Nanobody variants against a DUF1801 protein

An aspartate sat near the start of a helix, its negative charge next to a valine and about a turn away from a glycine. That helix and the nearby loops formed the site on our target, a DUF1801 domain-containing protein from Bacillales. Every structure and outcome here came from a model's prediction, and none from an experiment.

The target sequence was: MNQQVTDYIQNITNESQVEVCKRIRQLIHENIPNVEEQVKYKQAFYSILGKQVCVYFPAKDWINVTLFQAANLEAPAGFFEKSDHADRKTIKIRNGKEFDFDVLAGLFKKLGEAQ

The starting nanobody was: QVQLVESGGGLVQPGGSLRLSCAASGFTAEDIRNYKMGWFRQAPGQGLEAVAAIIIIVDYSYYADSVKGRFTISRDNSKNTLYLQMNSLRAEDTAVYYCAAAKPKGSTGPRDFQYWGQGTLVTVSS

Predicted starting complex, target first:
Amino acid sequence: MNQQVTDYIQNITNESQVEVCKRIRQLIHENIPNVEEQVKYKQAFYSILGKQVCVYFPAKDWINVTLFQAANLEAPAGFFEKSDHADRKTIKIRNGKEFDFDVLAGLFKKLGEAQ
Amino acid sequence: QVQLVESGGGLVQPGGSLRLSCAASGFTAEDIRNYKMGWFRQAPGQGLEAVAAIIIIVDYSYYADSVKGRFTISRDNSKNTLYLQMNSLRAEDTAVYYCAAAKPKGSTGPRDFQYWGQGTLVTVSS
């Protein structure tokens, strides 16, 4: 666990977003083996052998999660934001809205398997 | 129109195995891929407990801690049938087991399961 990422999450002013980011961090480590984490570009940044796999950051009203190398990932309708279909998929976890973290866990598992 | 029918329950000795089946009908192939399917159980005098679930489109399975390593949820690719393989059964696994289905949304939890089977009884006893 990288202390830089721990501090990044703890410095988020919205407590519900702190908990969401902690949950995302846990799911990444559970489902993507050998992942390296750091803070880069003001984001929680995750890579395997120097190749970017995902990032997340707190926006005002959501947590933004971007998956890379994601051209072949599928998810239930509406789970991905539109316009990010090349090699990346974007997910917005909106404050106060329920969110299916099991779908997210499955996407992380698929990313880990592709490595 | 969606129907779930469980089978495979029965009496088994501790340490034994059973395989539960859940035949699903009333789906189209595209609709079923968008579903979370799972097994729940209810022991006598207790509430409903989530046992295992699978989100078909991402091929992701999860398990209750009490069954992890002993139970395996799976689905036949050519059929609309969900399975629960139960190994190393214990007396505390005695319950009515229910198959359930829900569309994955931006929310989680058992209250999101819309479709339920009638249940199949599993008794683990010497």
């Amino acid at each position: 666990m990288n202390q830089q990422v721990t501090d990044y999450i703890q410095n988020i002013t919205n407590e519900s977003q702190v908990e969401v980011c902690k949950r995302i961090r846990q799911l990444i480590h559970e489902n993507i083996p050998n992942v390296e984490e750091q803070v880069k570009y003001k984001q929680a940044f995750y890579s395997i052998l120097g190749k970017q796999v995902c990032v997340y950051f707190p926006a005002k009203d959501w947590i933004n999660v971007t998956l890379f190398q994601a051209a072949n990932l599928e998810a239930p309708a509406g789970f991905f934001e539109k316009s990010d279909h090349a090699d990346r998929k974007t997910i917005k976890i909106r404050n106060g809205k329920e969110f299916d973290f099991d779908v997210l866990a499955g996407l992380f598992k698929k990313l880990g398997e592709a490595q | 129109q969606v129907q779930l029918v469980e089978s495979g329950g029965g009496l088994v000795q501790p340490g034994g195995s059973l395989r539960l089946s859940c035949a699903a009908s009333g789906f189209t192939a595209e609709d079923i891929r968008n579903y979370k399917m799972g097994w729940f159980r209810q022991a006598p005098g207790q509430g409903l407990e989530a046992v295992a679930a699978i989100i078909i489109i991402v091929d992701y399975s999860y398990y209750a801690d009490s069954v992890k390593g002993r139970f395996t949820i799976s689905r036949d690719n050519s059929k609309n049938t969900l399975y629960l393989q139960m190994n190393s059964l214990r007396a505390e696994d005695t319950a009515v087991y229910y198959c359930a289905a829900a569309k994955p949304k931006g929310s989680t939890g058992p209250r999101d399961f819309q479709y339920w089977g009638q249940g199949t009884l599993v008794t683990v006893s010497s």

Numbering ran sequentially along each chain, without an antibody scheme. Each variant was built on the best design so far, which I'll call the parent.

The first variant changed binder arginine 111 to glutamate, in CDR3, where the arginine had no lasting contact with the target. This mutant was expected to bind far less avidly than the parent, and it could not be placed reliably. The contacts did not explain the loss, though an added negative charge may have suited this acidic site poorly.

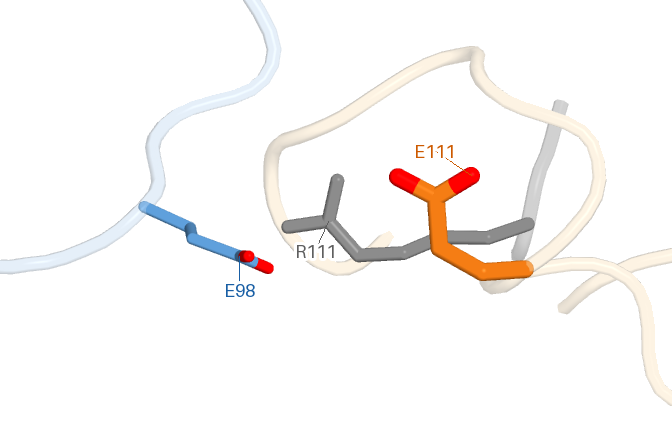
Arginine 111 to glutamate with target Glu98, showing the old side chain in gray, the new one in orange and the target in blue. Each close-up shows one of several predicted models, with close polar atoms joined by dashes; some don't hold up in repeat predictions, and the text doesn't count them.

Next came two changes in CDR2, isoleucine 55 to tyrosine and aspartate 59 to glutamate. Ile55 had rested against target Asp102 and Val103, while Asp59 only grazed target Lys109 and Lys110. On assessment, the binder was predicted to perform about like the parent, which stayed. Tyr55 kept the packing, extended it to target Asp100 and hydrogen-bonded to both aspartates, and Glu59 formed a salt bridge with Lys110. Binder Asn34 gained a hydrogen bond to the backbone of target Ala77, but binder Tyr62 stopped packing against Asp102. Gains and costs may have cancelled.

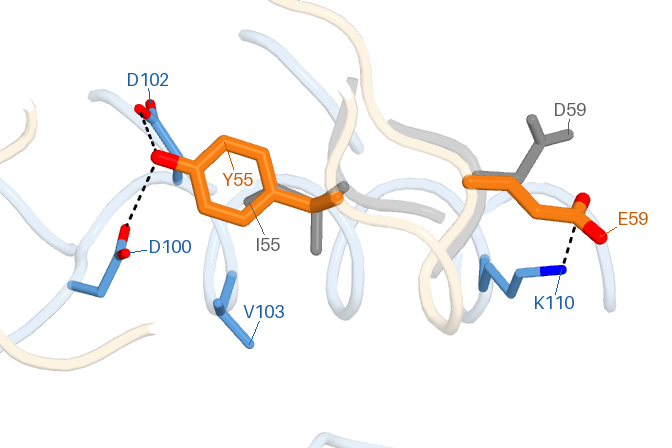
Isoleucine 55 to tyrosine and aspartate 59 to glutamate, with target Asp100, Asp102, Val103 and Lys110.

At the same spot against target Asp102 and Val103, another variant changed isoleucine 55 to leucine alone. The predicted consequence was greatly weakened binding. No dependable complex emerged. Leucine branches one carbon farther from the backbone, which perhaps spoiled the fit in this parent.

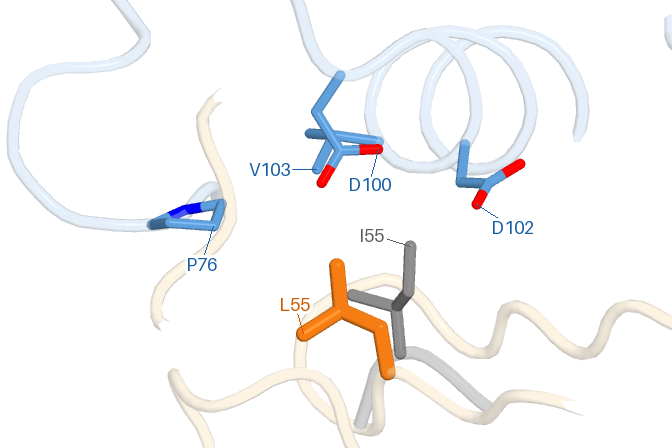
Isoleucine 55 to leucine, with target Pro76, Asp100, Asp102 and Val103.

Farther along CDR2 came valine 58 to isoleucine. The valine had lain against Val103, Gly106 and Leu107 of the target helix. Swapped into the parent, the change boosted predicted binding, and it was carried forward. Ile58 kept those partners and also packed against target Lys110, hydrogen-bonding to it through its own backbone. Binder Asn34 bonded to the backbone of target Ala77, and binder Tyr60 traded target Asp102 for Lys109. Glycine leaves a hollow on a helix surface, and the extra carbon probably filled that space better.

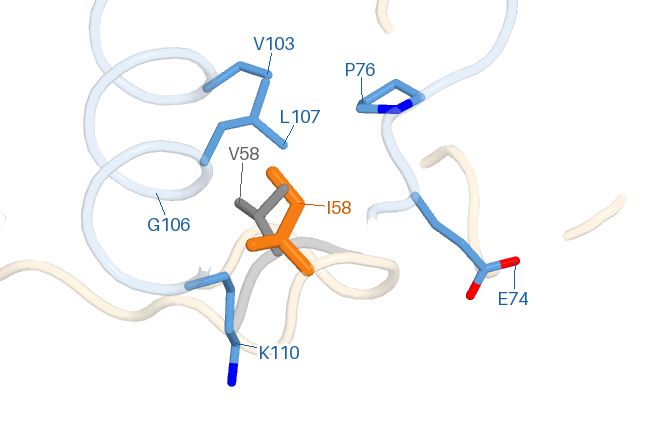
Valine 58 to isoleucine, with target Val103, Gly106, Leu107 and Lys110.

The following variant combined isoleucine 58 to serine with serine 107 to isoleucine. Ile58 held the helix contacts just described, and binder Ser107, in CDR3, brushed target Glu98. When binding was computed, the variant bound far less strongly than the parent. Ser58 only skimmed target Gly106 and Lys110, and Ile107 made glancing contact with target Arg94, Lys97, Glu98 and Phe99. Lost hydrophobic packing at 58 was a likely cause, although neither change was tested alone.

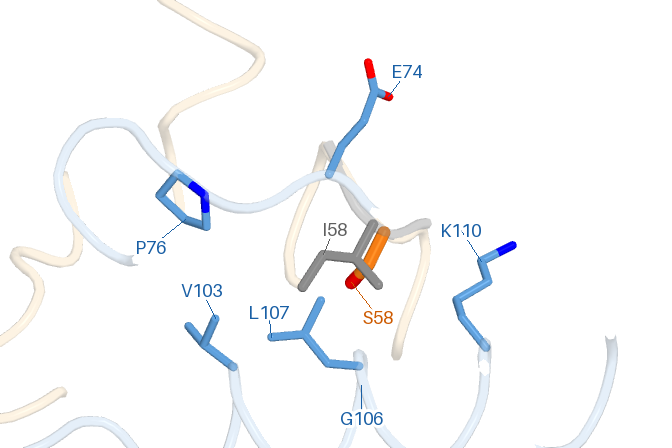
Isoleucine 58 to serine, with target Val103, Gly106, Leu107 and Lys110.

Then isoleucine 55 to leucine returned, together with glycine 106 to serine in the binder's CDR3. Ile55 had touched target Asp102 and Val103, and the glycine had no steady partner. This mutant was expected to bind much as the parent did, and the parent was kept. Leu55 held the same contacts, and Ser106 met target Phe99. Binder Ile58 reached target Pro76, and the backbone of binder Asp59 hydrogen-bonded to target Lys110. So leucine's effect apparently depended on context: Ile58, Ser106 or both may have compensated for it.

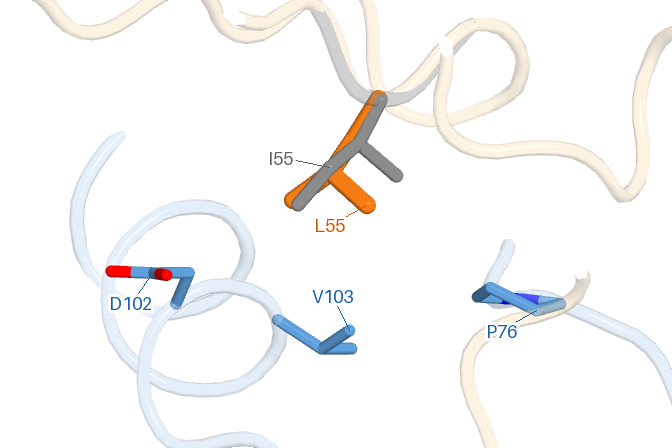
Isoleucine 55 to leucine, with target Pro76, Asp102 and Val103.

Another variant took isoleucine 55 to tryptophan, again replacing the contact with target Asp102 and Val103. Once assessed, the binder was predicted to underperform the parent by a wide margin. It found no convincing position on the target. The double ring was perhaps too bulky, even though tyrosine had been accommodated alongside another change.

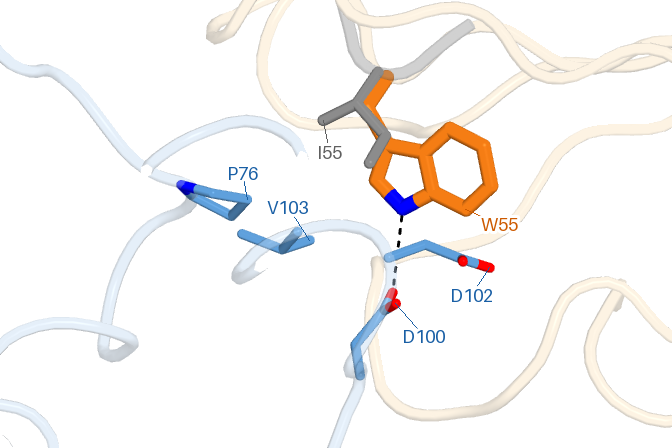
Isoleucine 55 to tryptophan, with target Pro76, Asp100, Asp102 and Val103.

Still in CDR2, tyrosine 60 to threonine replaced a ring that had lain across target Ala105, Gly106 and Lys109. The computed consequence was weakened binding. Thr60 touched Gly106 and Lys110 instead, while binder Tyr62 exchanged its hydrogen bond to target Asp102 for bonds to the backbone of Asp102 and Gly106. A short side chain presumably could not cover the helix as the ring had.

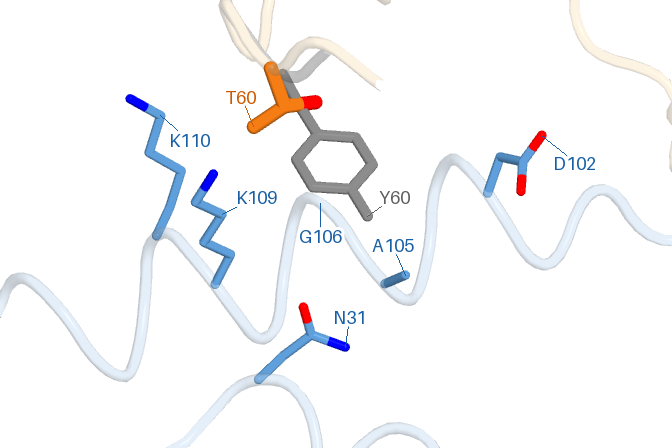
Tyrosine 60 to threonine, with target Ala105, Gly106, Lys109 and Lys110.

Now consider isoleucine 57 to phenylalanine. This CDR2 isoleucine had nestled against a target loop, at Glu74, Ala75 and Pro76. Introduced into the parent, the change severely impaired modelled binding. There was no trustworthy arrangement to inspect, but the rigid ring may have been too large to sit against the loop.

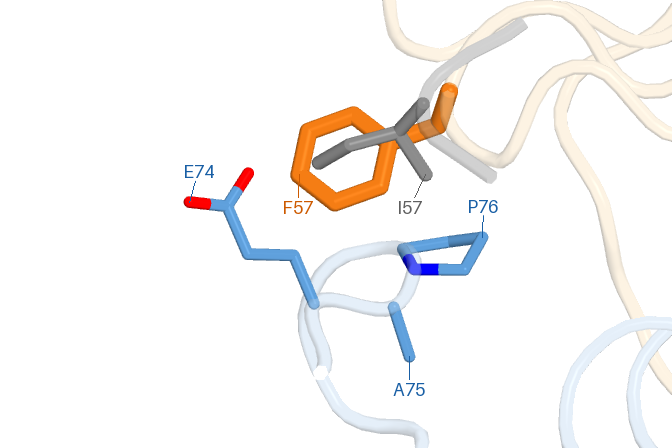
Isoleucine 57 to phenylalanine, with target Glu74, Ala75 and Pro76.

Over in CDR1, the change was lysine 36 to asparagine. The lysine had formed salt bridges with target Asp100 and Asp102. Judged on predicted binding, the variant held the target far less strongly than the parent. Its placement was uncertain. Asparagine is shorter and neutral, so losing the charge pairing was the probable reason.

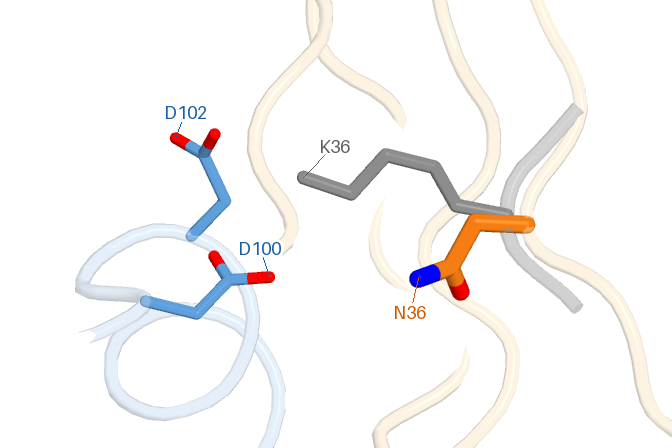
Lysine 36 to asparagine, laid onto the parent's pose, with target Asp100 and Asp102.

Back in CDR2 came isoleucine 57 to leucine, at the contact with target Glu74, Ala75 and Pro76. The mutant was expected to bind much less avidly than the parent. Leu57 still touched those residues, but binder Asn34 lost its hydrogen bond to target Ala77, and binder Ile58 lost target Leu107. Different branching may have shifted how the neighbouring residues sat.

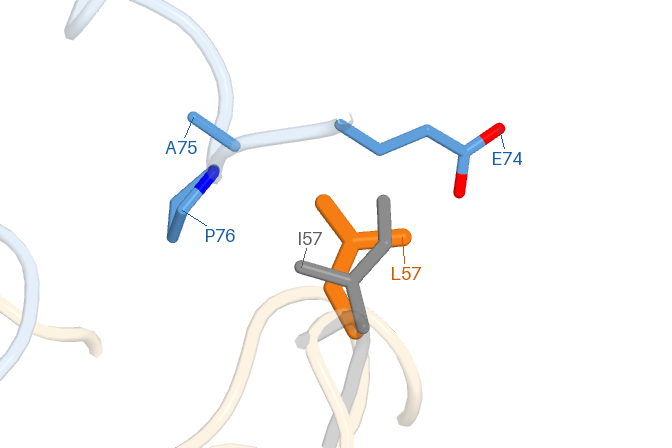
Isoleucine 57 to leucine, with target Glu74, Ala75 and Pro76.

The next variant paired alanine 102 to glycine with aspartate 112 to tyrosine, both in the binder's CDR3. Neither old residue had a consistent target contact. On assessment, this binder was predicted to outperform the parent, and both changes were carried forward. Tyr112 leaned on target Glu98, while Gly102 still had no regular partner. New packing and the removal of a negative charge near a glutamate could have helped, as could a more flexible loop, but the two changes were never separated.

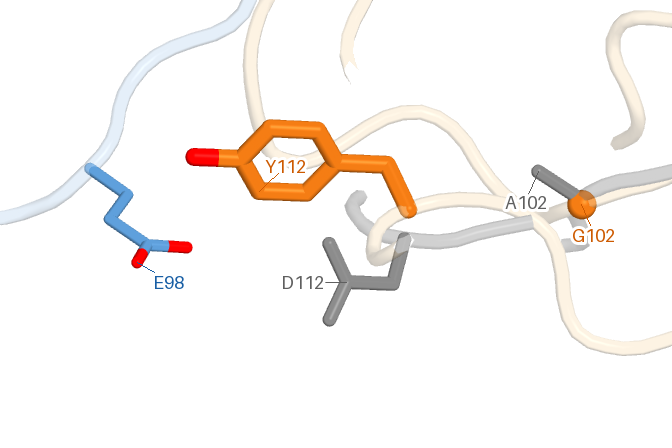
Aspartate 112 to tyrosine and alanine 102 to glycine, with target Glu98.

Isoleucine 57 to asparagine was then combined with proline 104 to lysine. Ile57 had contacted the target loop from Glu74 to Pro76, and Pro104, in CDR3, had sat against target Pro76, Asp100 and Val103. The predicted result was sharply weakened binding. The variant had no reliable bound position. Both changes put polar groups where nonpolar side chains had packed, so either could have been responsible.

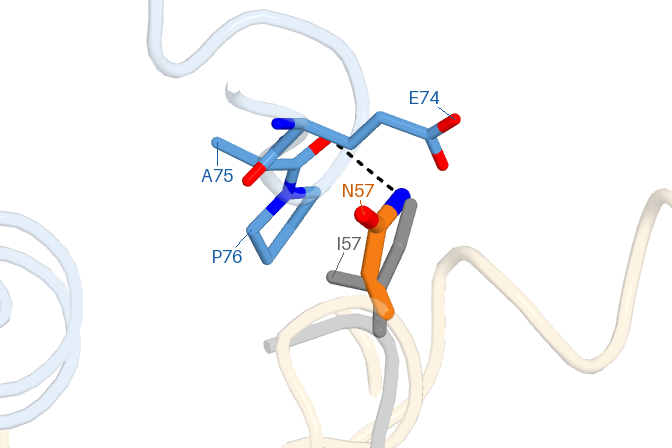
Isoleucine 57 to asparagine in the paired variant, with target Glu74, Ala75 and Pro76.

Isoleucine 57 to asparagine was also tried alone, against that same target loop. Placed in the parent, it greatly impaired predicted binding. Asn57 touched Glu74 and Ala75 and hydrogen-bonded to the Ala75 backbone, but it no longer packed against Pro76. The new bond apparently could not make up for isoleucine's hydrophobic fit. This change was enough for a large loss, which left the effect of Lys104 unknown.

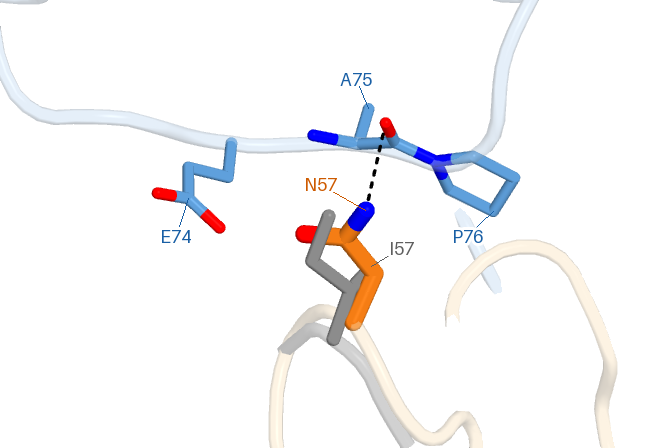
Isoleucine 57 to asparagine alone, with target Glu74, Ala75 and Pro76.

With tyrosine 60 to valine, we returned to the ring over target Ala105, Gly106 and Lys109. In the binding prediction, the variant bound less strongly than the parent. Val60 touched Gly106 and Lys110, just as threonine had, and binder Lys36 picked up a salt bridge with target Asp102. Since polar and nonpolar replacements both fell short, the ring's reach was probably what mattered.

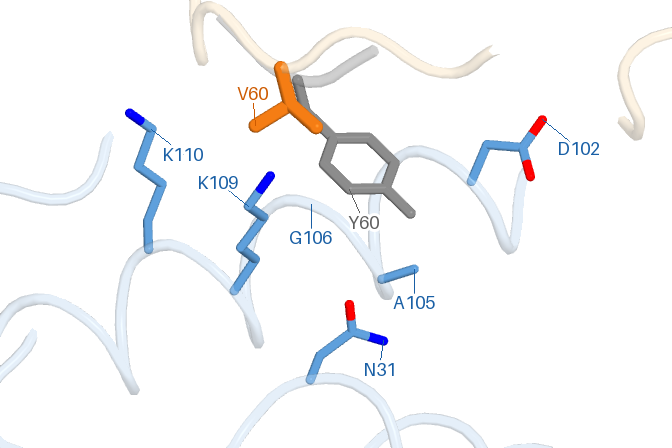
Tyrosine 60 to valine, with target Ala105, Gly106, Lys109 and Lys110.

In CDR3, threonine 108 to arginine replaced a residue in faint contact with target Asp102. The mutant was expected to bind more avidly than the parent, and the change was kept. Arg108 formed a salt bridge with Asp102, the aspartate we began with. Binder Tyr60 also packed against it, while binder Tyr62 lost its hydrogen bond there. The long, positive side chain likely supplied a charge partner that threonine could not.

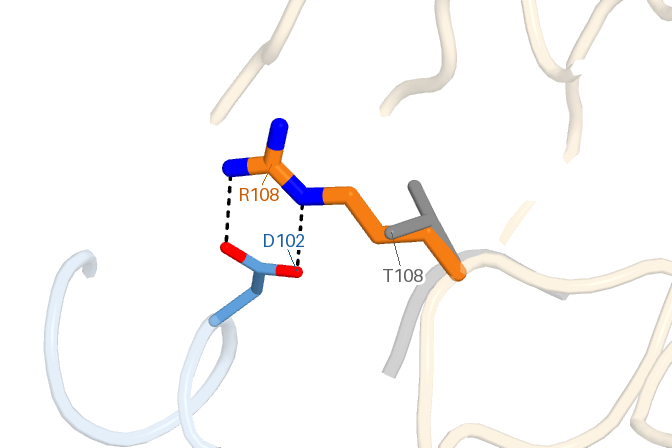
Threonine 108 to arginine, with target Asp102.

That variant was the best overall, with a confidently modelled interface and predicted binding far better than the start's. It carried valine 58 to isoleucine, alanine 102 to glycine, threonine 108 to arginine and aspartate 112 to tyrosine.

Its sequence was: QVQLVESGGGLVQPGGSLRLSCAASGFTAEDIRNYKMGWFRQAPGQGLEAVAAIIIIIDYSYYADSVKGRFTISRDNSKNTLYLQMNSLRAEDTAVYYCAAGKPKGSRGPRYFQYWGQGTLVTVSS

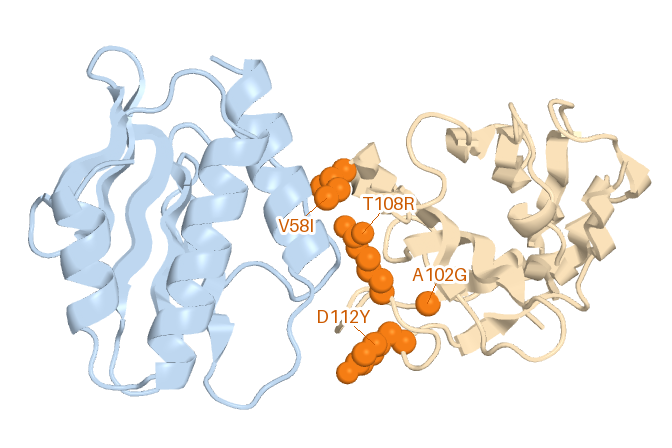
The whole final complex, with the target pale blue, the binder pale orange and side chains that differ from the start as orange spheres.

So what did this target want? The predictions favored closely fitted packing from CDR2: Ile57 against the target loop around Pro76, and Ile55, Ile58 and the broad ring of Tyr60 along the helix. Around that core they favored positive charges facing the target's acids, with binder Lys36 at Asp100 and binder Arg108 at Asp102. Binder Arg33 also paired with target Glu74, though it was never varied. In CDR3, Pro104 packed between the target's loop and helix, and Tyr112, against target Glu98, was favored together with Gly102.

The predictions disfavored glutamate at binder position 111, asparagine at 36, short side chains at 60, tryptophan at 55, probably serine at 58, and every replacement tried at 57. Leucine at 55 was tolerated in only one setting. On this surface, even a swap between isomers could carry a large predicted cost.